# Nanobody variants against a Zixibacteria TIR domain

A helical phenylalanine marks this site, between a lysine-bearing loop and a methionine one turn along the helix. The target is the TIR domain-containing protein of the CD-NTase-associated protein 12/Pycsar effector group from candidate division Zixibacteria. All structures and outcomes were computed, with each substitution's effect inferred from a predicted interface rather than measured.

Target sequence: MAKVFIIHSKGHFDKAMKLAAELEAQGHTVYVPLRDTDQTGTIDQICESNKKAMMGCDEVRVIWDGTSHGVIFDVGMAFALGKKIKTEYVNEKSIKDLIKGLGSN

Starting nanobody: QVQLQESGGGLVQAGGSLRLSCAGSGRTLSDFFMAWFRQAPGKEREFVSSINKDSDFTVYRDSVKGRFTIARDNAANAVYLQMNSLKPEDTAVYYCAAVGEDDDELYWGQGTQVTVSS

This is the structural model for those sequences.
Amino acid sequence: MAKVFIIHSKGHFDKAMKLAAELEAQGHTVYVPLRDTDQTGTIDQICESNKKAMMGCDEVRVIWDGTSHGVIFDVGMAFALGKKIKTEYVNEKSIKDLIKGLGSN
Amino acid sequence: QVQLQESGGGLVQAGGSLRLSCAGSGRTLSDFFMAWFRQAPGKEREFVSSINKDSDFTVYRDSVKGRFTIARDNAANAVYLQMNSLKPEDTAVYYCAAVGEDDDELYWGQGTQVTVSS
């Protein structure tokens, strides 16, 4: 059983909650920032709470959206904390849209 | 942008029921992942329940499972929280939240007070 932190944007909260439900059904403990961090604090307070929660986790799952600066910031934090990172994608349609959004070079 | 207006709060005896309503204006709530949060004095705002855009996936914090039911009515542009078997620990200001697709799309209502007396 692992403690899992989900990095997600607001637009993918539904996917984060579905992933959390799947992981919880497998016996994992899951932290979903939009659900579990008090969003009424300052940016610094929210970031500090997310950092503390991430420090306590065994691994990080990233719902990749291709555009969110908050997701990139949190991935950088997970890397700096030495966390095991696994990227999750929404579905094949989202992957195609993501590639287009990244400028499908 | 969307405006959210909660109603239905009040004072109720333990074991009683209340139904909270969250009415939306400006945009249709069918575009949003909808949630209820609550905040007791001196505590952080905490998640209570959520319902996805298609209304086929609902989530409840463990302490309210089996007692609270979230529902969406797109025709009324509203979300509801039916609260049964209320306990003093359910006392809080209850907030409706709408979560959109963009990073800056988190909208809150003004809150409605729920007070559960012993």

Numbering is sequential along each chain, not by an antibody scheme. Initially, binder F33 and V99 packed against that phenylalanine, target F13, while binder F47, F57 and V59 gathered around target M17. Each variant was compared with its parent, the best design up to that point.

## 1. K53A

Where K53A was made, predicted affinity slipped. Neither the lysine nor the alanine at this CDR2 position touched the target consistently, so the contacts did not explain the loss.

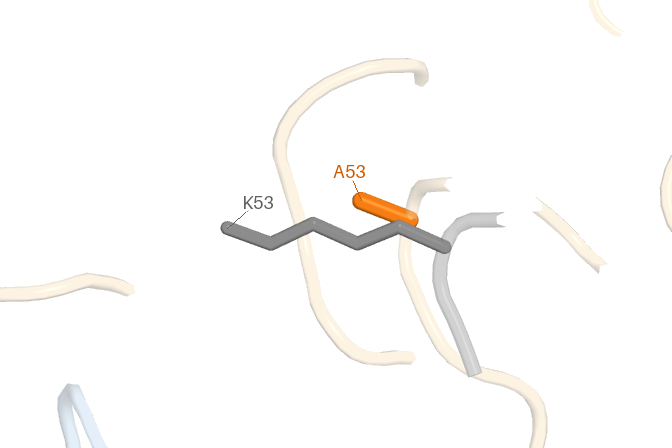
K53A, with the old side chain gray and the new one orange; target residues, blue in these close-ups, are too distant to appear. In every panel, a dashed line is a polar contact in that particular model; a bond that most other predictions lack is treated as absent in the text.

## 2. G100R

All told, the G100R variant was predicted to bind more strongly, and it became the parent. In CDR3, the glycine's backbone hydrogen bond to target G11 gave way to a glancing arginine contact. Binder D103 lost its hydrogen bonds to target K10 and S68, but binder D104 bonded to the backbone of target K10 and G11, and binder E101 packed against target H12. The gain probably came from this reorganization of the loop.

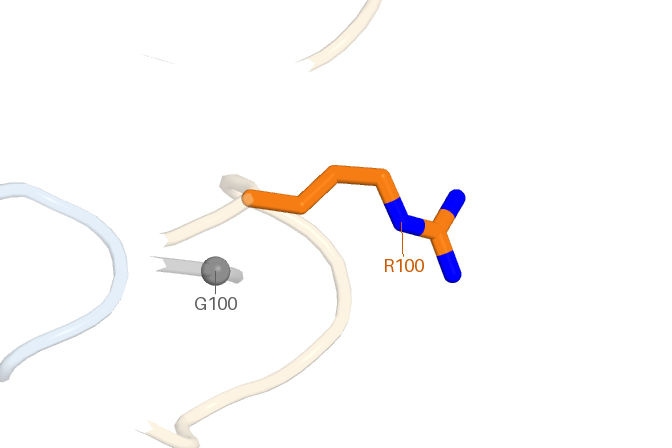
G100R, with no target residue near enough to be drawn.

## 3. D31T

The bottom line on D31T was improved predicted binding, and it was carried forward alongside G100R. The substitution removed a negative charge from CDR1, but neither side chain made lasting contact with the target, leaving the gain unexplained.

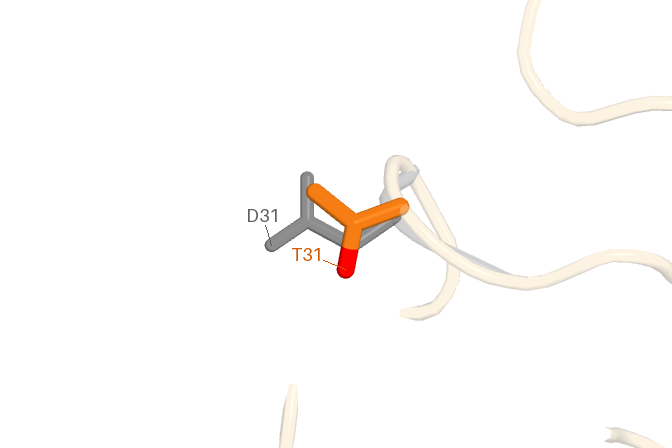
D31T, with no target residue within drawing range.

## 4. F57E

With F57E adopted, the target was predicted to be held far more weakly. The CDR2 phenylalanine had lain across target M17, K18 and A21. The glutamate sat instead against the like-charged target D14, in a shifted pose where binder F33 and F47 also left M17. Lost nonpolar packing and charge repulsion probably both contributed.

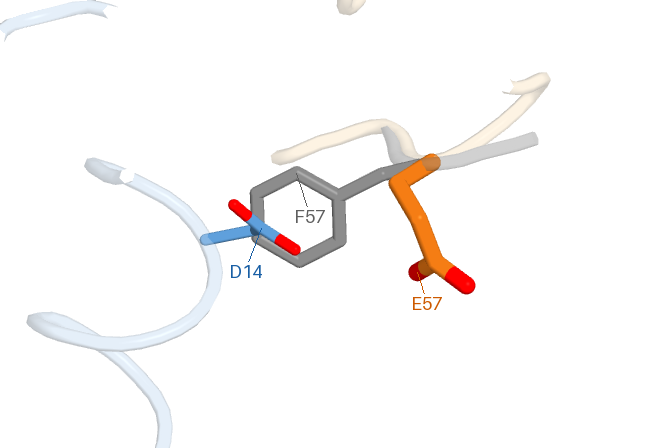
F57E and target D14, with the old binder laid onto the new pose.

## 5. F57Y

Where F57Y was made, modelled affinity fell steeply. Tyrosine kept the packing on target M17, K18 and A21 and added a hydrogen bond to the M17 backbone. However, binder D104 lost its bonds to target K10 and G11. Accommodating the hydroxyl may have disturbed the fit elsewhere.

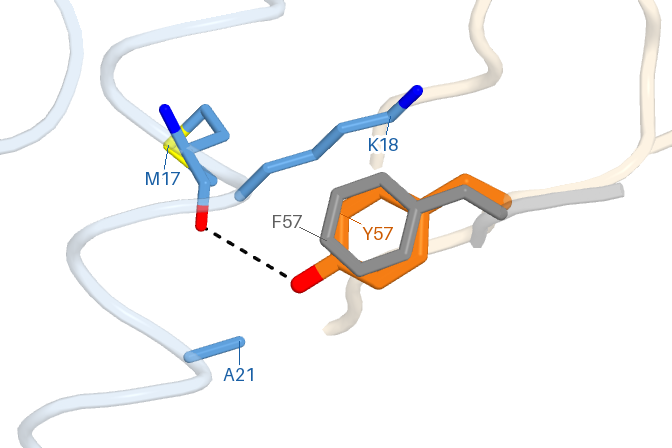
F57Y beside target M17, K18 and A21.

## 6. F33I

Overall, the F33I variant bound more weakly in the model, and the parent stayed. In CDR1, isoleucine still met target F13 and D14 but missed M17, which the parent's phenylalanine reached. Binder F57 also left target A21, binder V99 left target F13, and binder D104 lost its bond to target G11. These wider changes may have been the real cost.

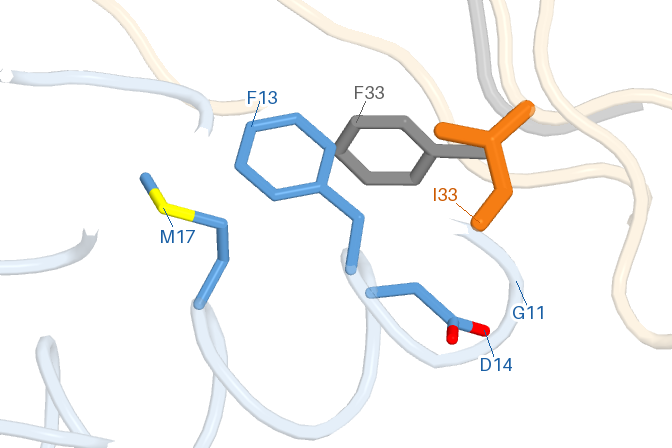
F33I with target G11, F13, D14 and M17.

## 7. N52R/F57Y/D104G

The verdict on N52R/F57Y/D104G was much poorer predicted binding, with no reliable pose. Binder N52 had only brushed target K18, so arginine there risked charge repulsion, while glycine removed the D104 carboxylate that bonded to the target backbone. F57Y had already been costly alone, and the other two could not be judged separately.

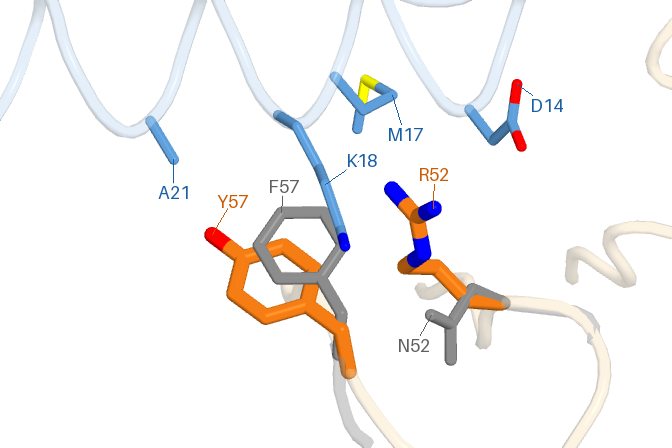
F57Y and N52R laid onto the parent's pose, near target D14, M17, K18 and A21.

## 8. F57V/V99S/E101R

Once F57V/V99S/E101R was introduced, the modelled hold on the target became far weaker. In a shifted pose, valine reached only target D14, and serine kept target K10 but lost F13. Binder E101 had contacted target H12 and formed a salt bridge with target K15, whereas arginine found no steady partner. Any of these losses could have mattered.

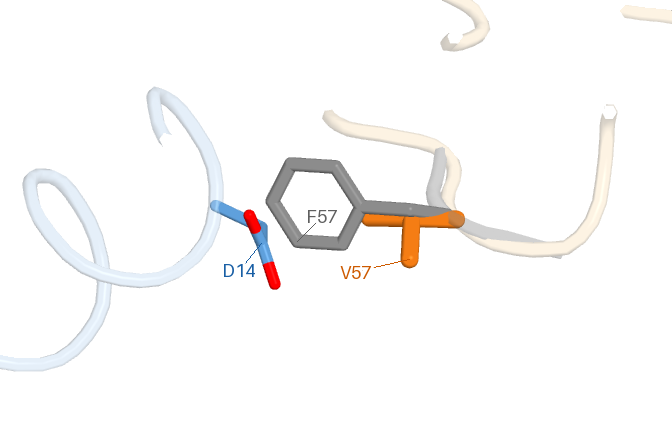
F57V and target D14, with the old binder superimposed on the new pose.

## 9. S50T

Where S50T was made, computed affinity dropped sharply. The CDR2 serine had grazed target M17, while threonine packed on target F13. Binder V99 lost F13, binder F33 lost M17, and binder D104 lost its bond to target G11. The added branch may have unsettled the neighboring packing.

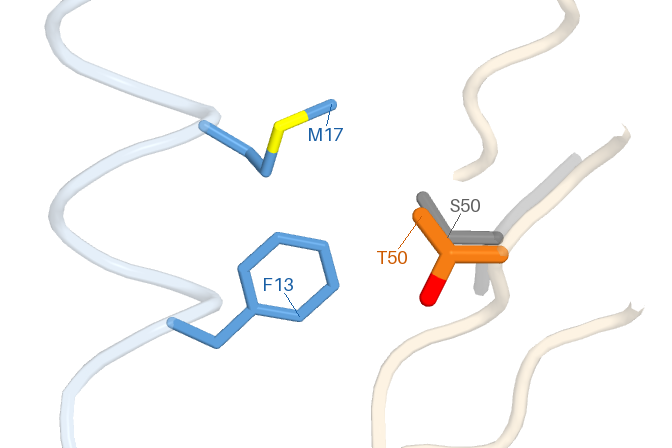
S50T next to target F13 and M17.

## 10. F33H/N52E/V99Y

Taken together, F33H/N52E/V99Y gave a variant predicted to bind far more weakly, and no dependable pose emerged. Binder F33 and V99, both partners of target F13, had become more polar, and an acid had replaced binder N52 near target K18. Disruption around F13 was a plausible cause, though no substitution was isolated.

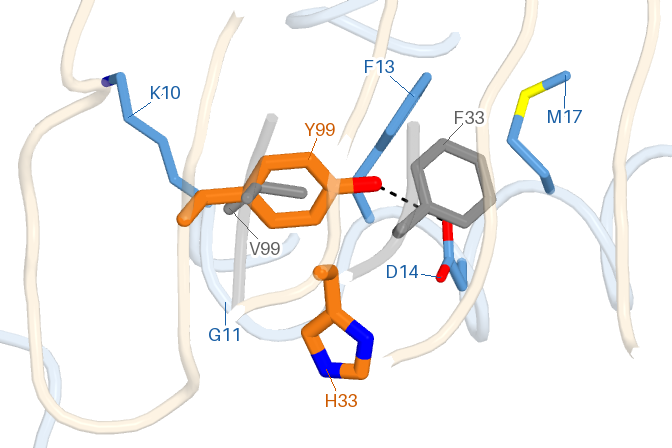
V99Y and F33H with target K10, G11, F13, D14 and M17.

## 11. F33L

The result for F33L was poorer predicted binding. Like isoleucine, leucine touched target F13 and D14 without reaching M17. Again binder F57 lost target A21 and binder V99 lost target F13, while binder F47 moved from M17 to F13. Both aliphatic replacements seemed to redistribute the surrounding packing unfavorably.

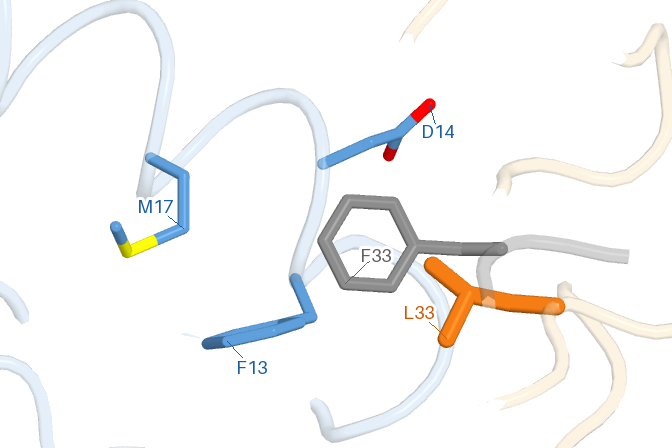
F33L against target F13, D14 and M17.

## 12. D104W

With D104W in place, the target was expected to be held much more weakly, and the model found no convincing pose. The CDR3 aspartate had hydrogen-bonded to the backbone of target K10 and G11. A bulky indole cannot accept such bonds as a carboxylate does, which probably contributed.

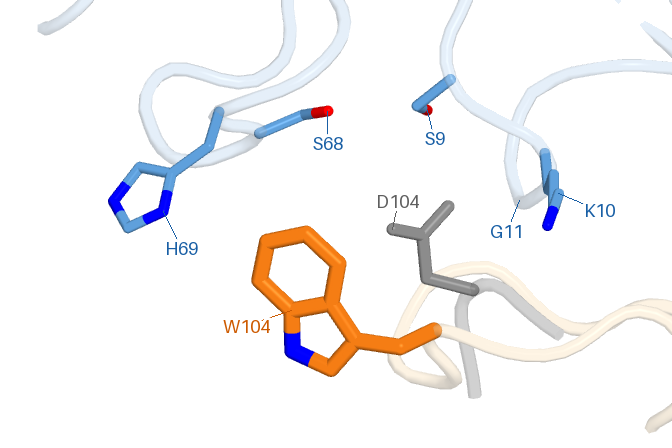
D104W with target S9, K10, G11, S68 and H69.

## 13. S50L/F57H/R100I

Where S50L/F57H/R100I was made, predicted affinity plunged and the pose became uncertain. Binder S50 and R100 had made only marginal contacts, with target M17 and G11 respectively. A smaller, more polar ring at binder position 57 might have covered target M17 and A21 poorly, but the three effects were inseparable.

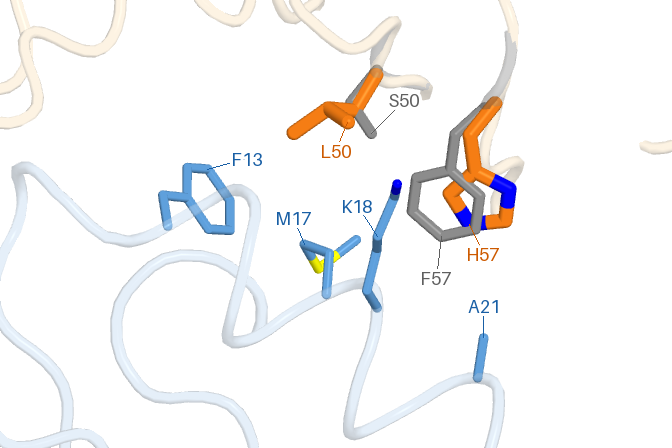
F57H and S50L placed on the parent's pose, with target F13, M17, K18 and A21.

## 14. F33Y/F57L/V99I

On balance, the F33Y/F57L/V99I variant bound far more weakly in the prediction, with no trustworthy pose. Each substitution was chemically conservative, yet together they reshaped three side chains that had packed on target F13 or M17. This suggested that hydrophobicity alone was not enough.

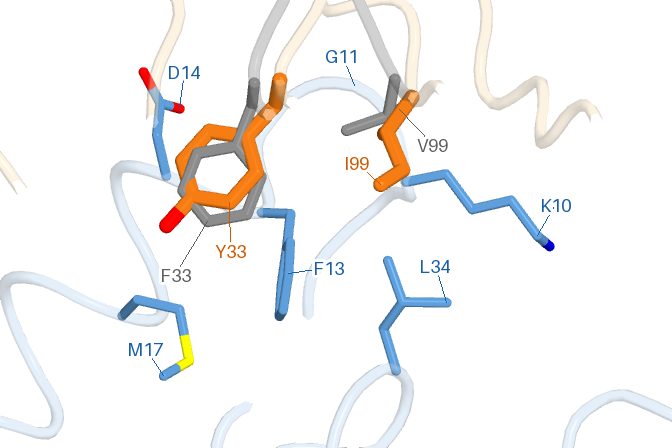
F33Y and V99I among target K10, G11, F13, D14, M17 and L34.

## 15. F57Q

For F57Q, the bottom line was much poorer computed binding. Glutamine only skimmed target D14 and K18, giving up the ring's packing on M17 and A21, and binder V99 lost target F13. Because glutamine is neutral, charge was unlikely to be the whole explanation for the earlier F57E result.

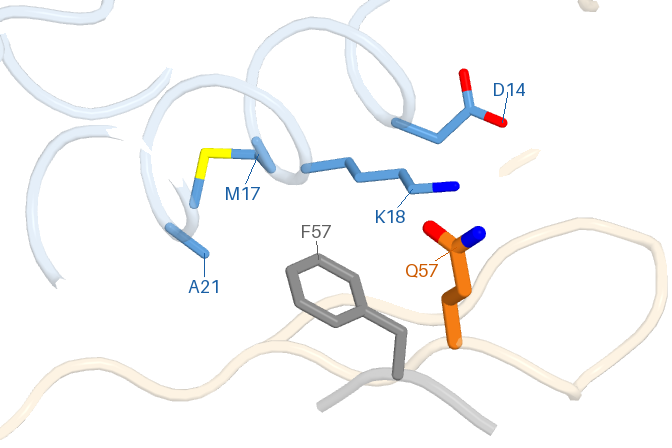
F57Q near target D14, M17, K18 and A21.

## 16. F33H/S50A/D104I

With F33H/S50A/D104I adopted, the predicted grip was far weaker, and the binder could not be placed with confidence. Histidine put a polar ring where binder F33 had met target F13 and M17, alanine removed the hydroxyl of binder S50, and isoleucine could not reproduce the hydrogen bonds of binder D104. Their individual shares remained unknown.

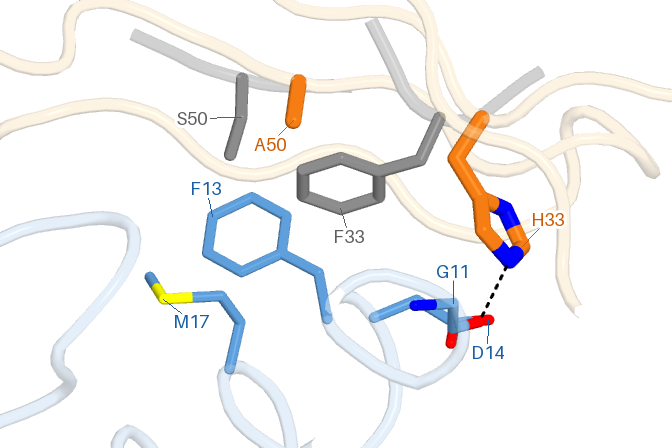
F33H and S50A with target G11, F13, D14 and M17.

## 17. F33I/F57Y/D104E

Where F33I/F57Y/D104E was made, modelled affinity declined steeply. Isoleucine missed target M17, and tyrosine bonded to the M17 backbone but lost target A21. The longer acid at binder position 104 traded target K10 and G11 for a hydrogen bond to target S68, close to the like-charged D65. The first two substitutions had each been unfavorable alone, so the glutamate's cost was unclear.

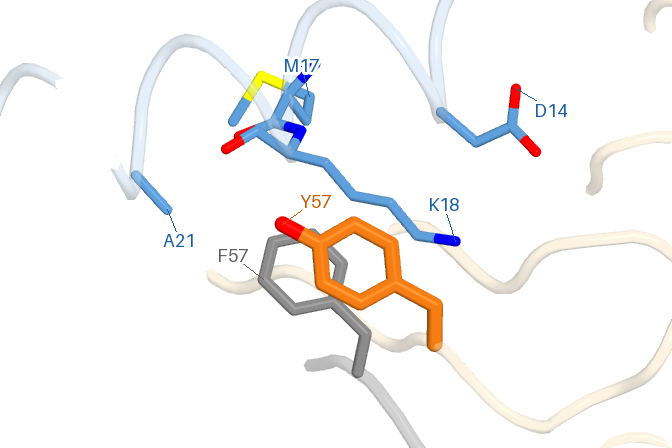
F57Y in this variant, with target D14, M17, K18 and A21.

## 18. S50F

All told, the S50F variant was predicted to bind about as well as the parent, which was retained. The new ring packed on target F13, D14 and M17, while binder F33 lost F13 and M17. One phenylalanine apparently stood in for another, so bulk alone could not account for the S50T result.

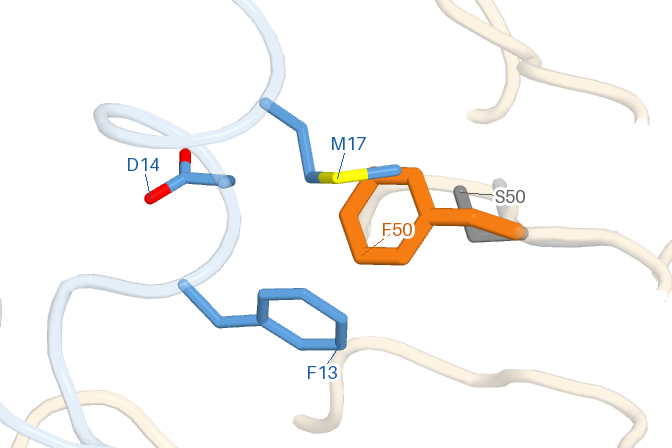
S50F against target F13, D14 and M17.

## 19. F32Y/F33T/R100N

The outcome of F32Y/F33T/R100N was improved predicted binding, and all three were kept. Binder position 32 still had no steady target contact, and asparagine grazed target G11 as arginine had. Threonine packed only on target F13, while binder L106 gained target Q39. Unlike in F33I and F33L, binder F57 kept target A21 and binder V99 kept F13. The contacts did not clearly explain the gain, and no single substitution could be credited.

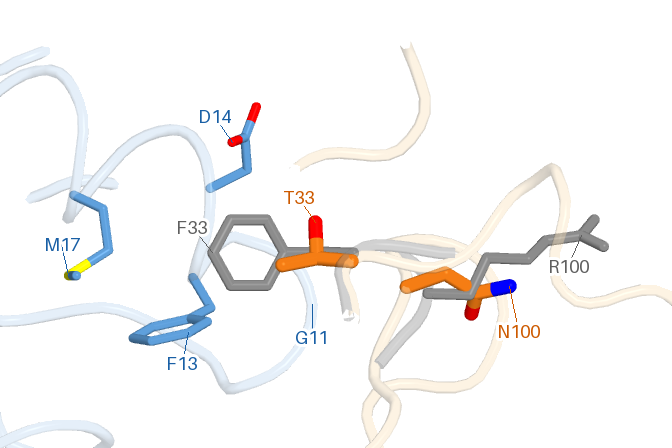
F33T and R100N with target G11, F13, D14 and M17.

## The resulting design

The best design overall carried D31T/F32Y/F33T/G100N. Its interface was modelled with confidence, and it was predicted to bind far better than the starting nanobody.

Final sequence: QVQLQESGGGLVQAGGSLRLSCAGSGRTLSTYTMAWFRQAPGKEREFVSSINKDSDFTVYRDSVKGRFTIARDNAANAVYLQMNSLKPEDTAVYYCAAVNEDDDELYWGQGTQVTVSS

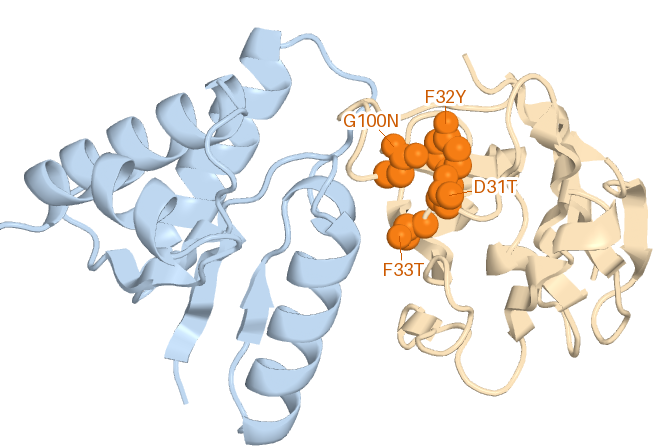
The final complex, with the target pale blue, the binder pale orange and side chains that differ from the start as orange spheres.

## What the target wants

The predictions favored nonpolar cover for the target's helix. Binder F57 spanned target M17, K18 and A21, supported at M17 by binder F47 and V59. Every variant that replaced F57 fared much worse, even with tyrosine. At target F13, binder V99 appeared important, since each variant that lost this contact had weaker predicted binding. Binder position 33 did not need a ring, as threonine served in combination with Y32 and N100.

Along the target's loop, the predictions favored short, polar partners: binder D104 for the backbone of target K10 and G11, and binder E101 for target H12 and K15, although E101 was never changed alone. Binder R45 and L106 completed the interface around target D38 to T40.

The models argued against replacing binder F57 or D104, and against isoleucine or leucine at position 33, threonine at 50 and alanine at 53. A new contact was no guarantee of better predicted binding when established ones were lost elsewhere.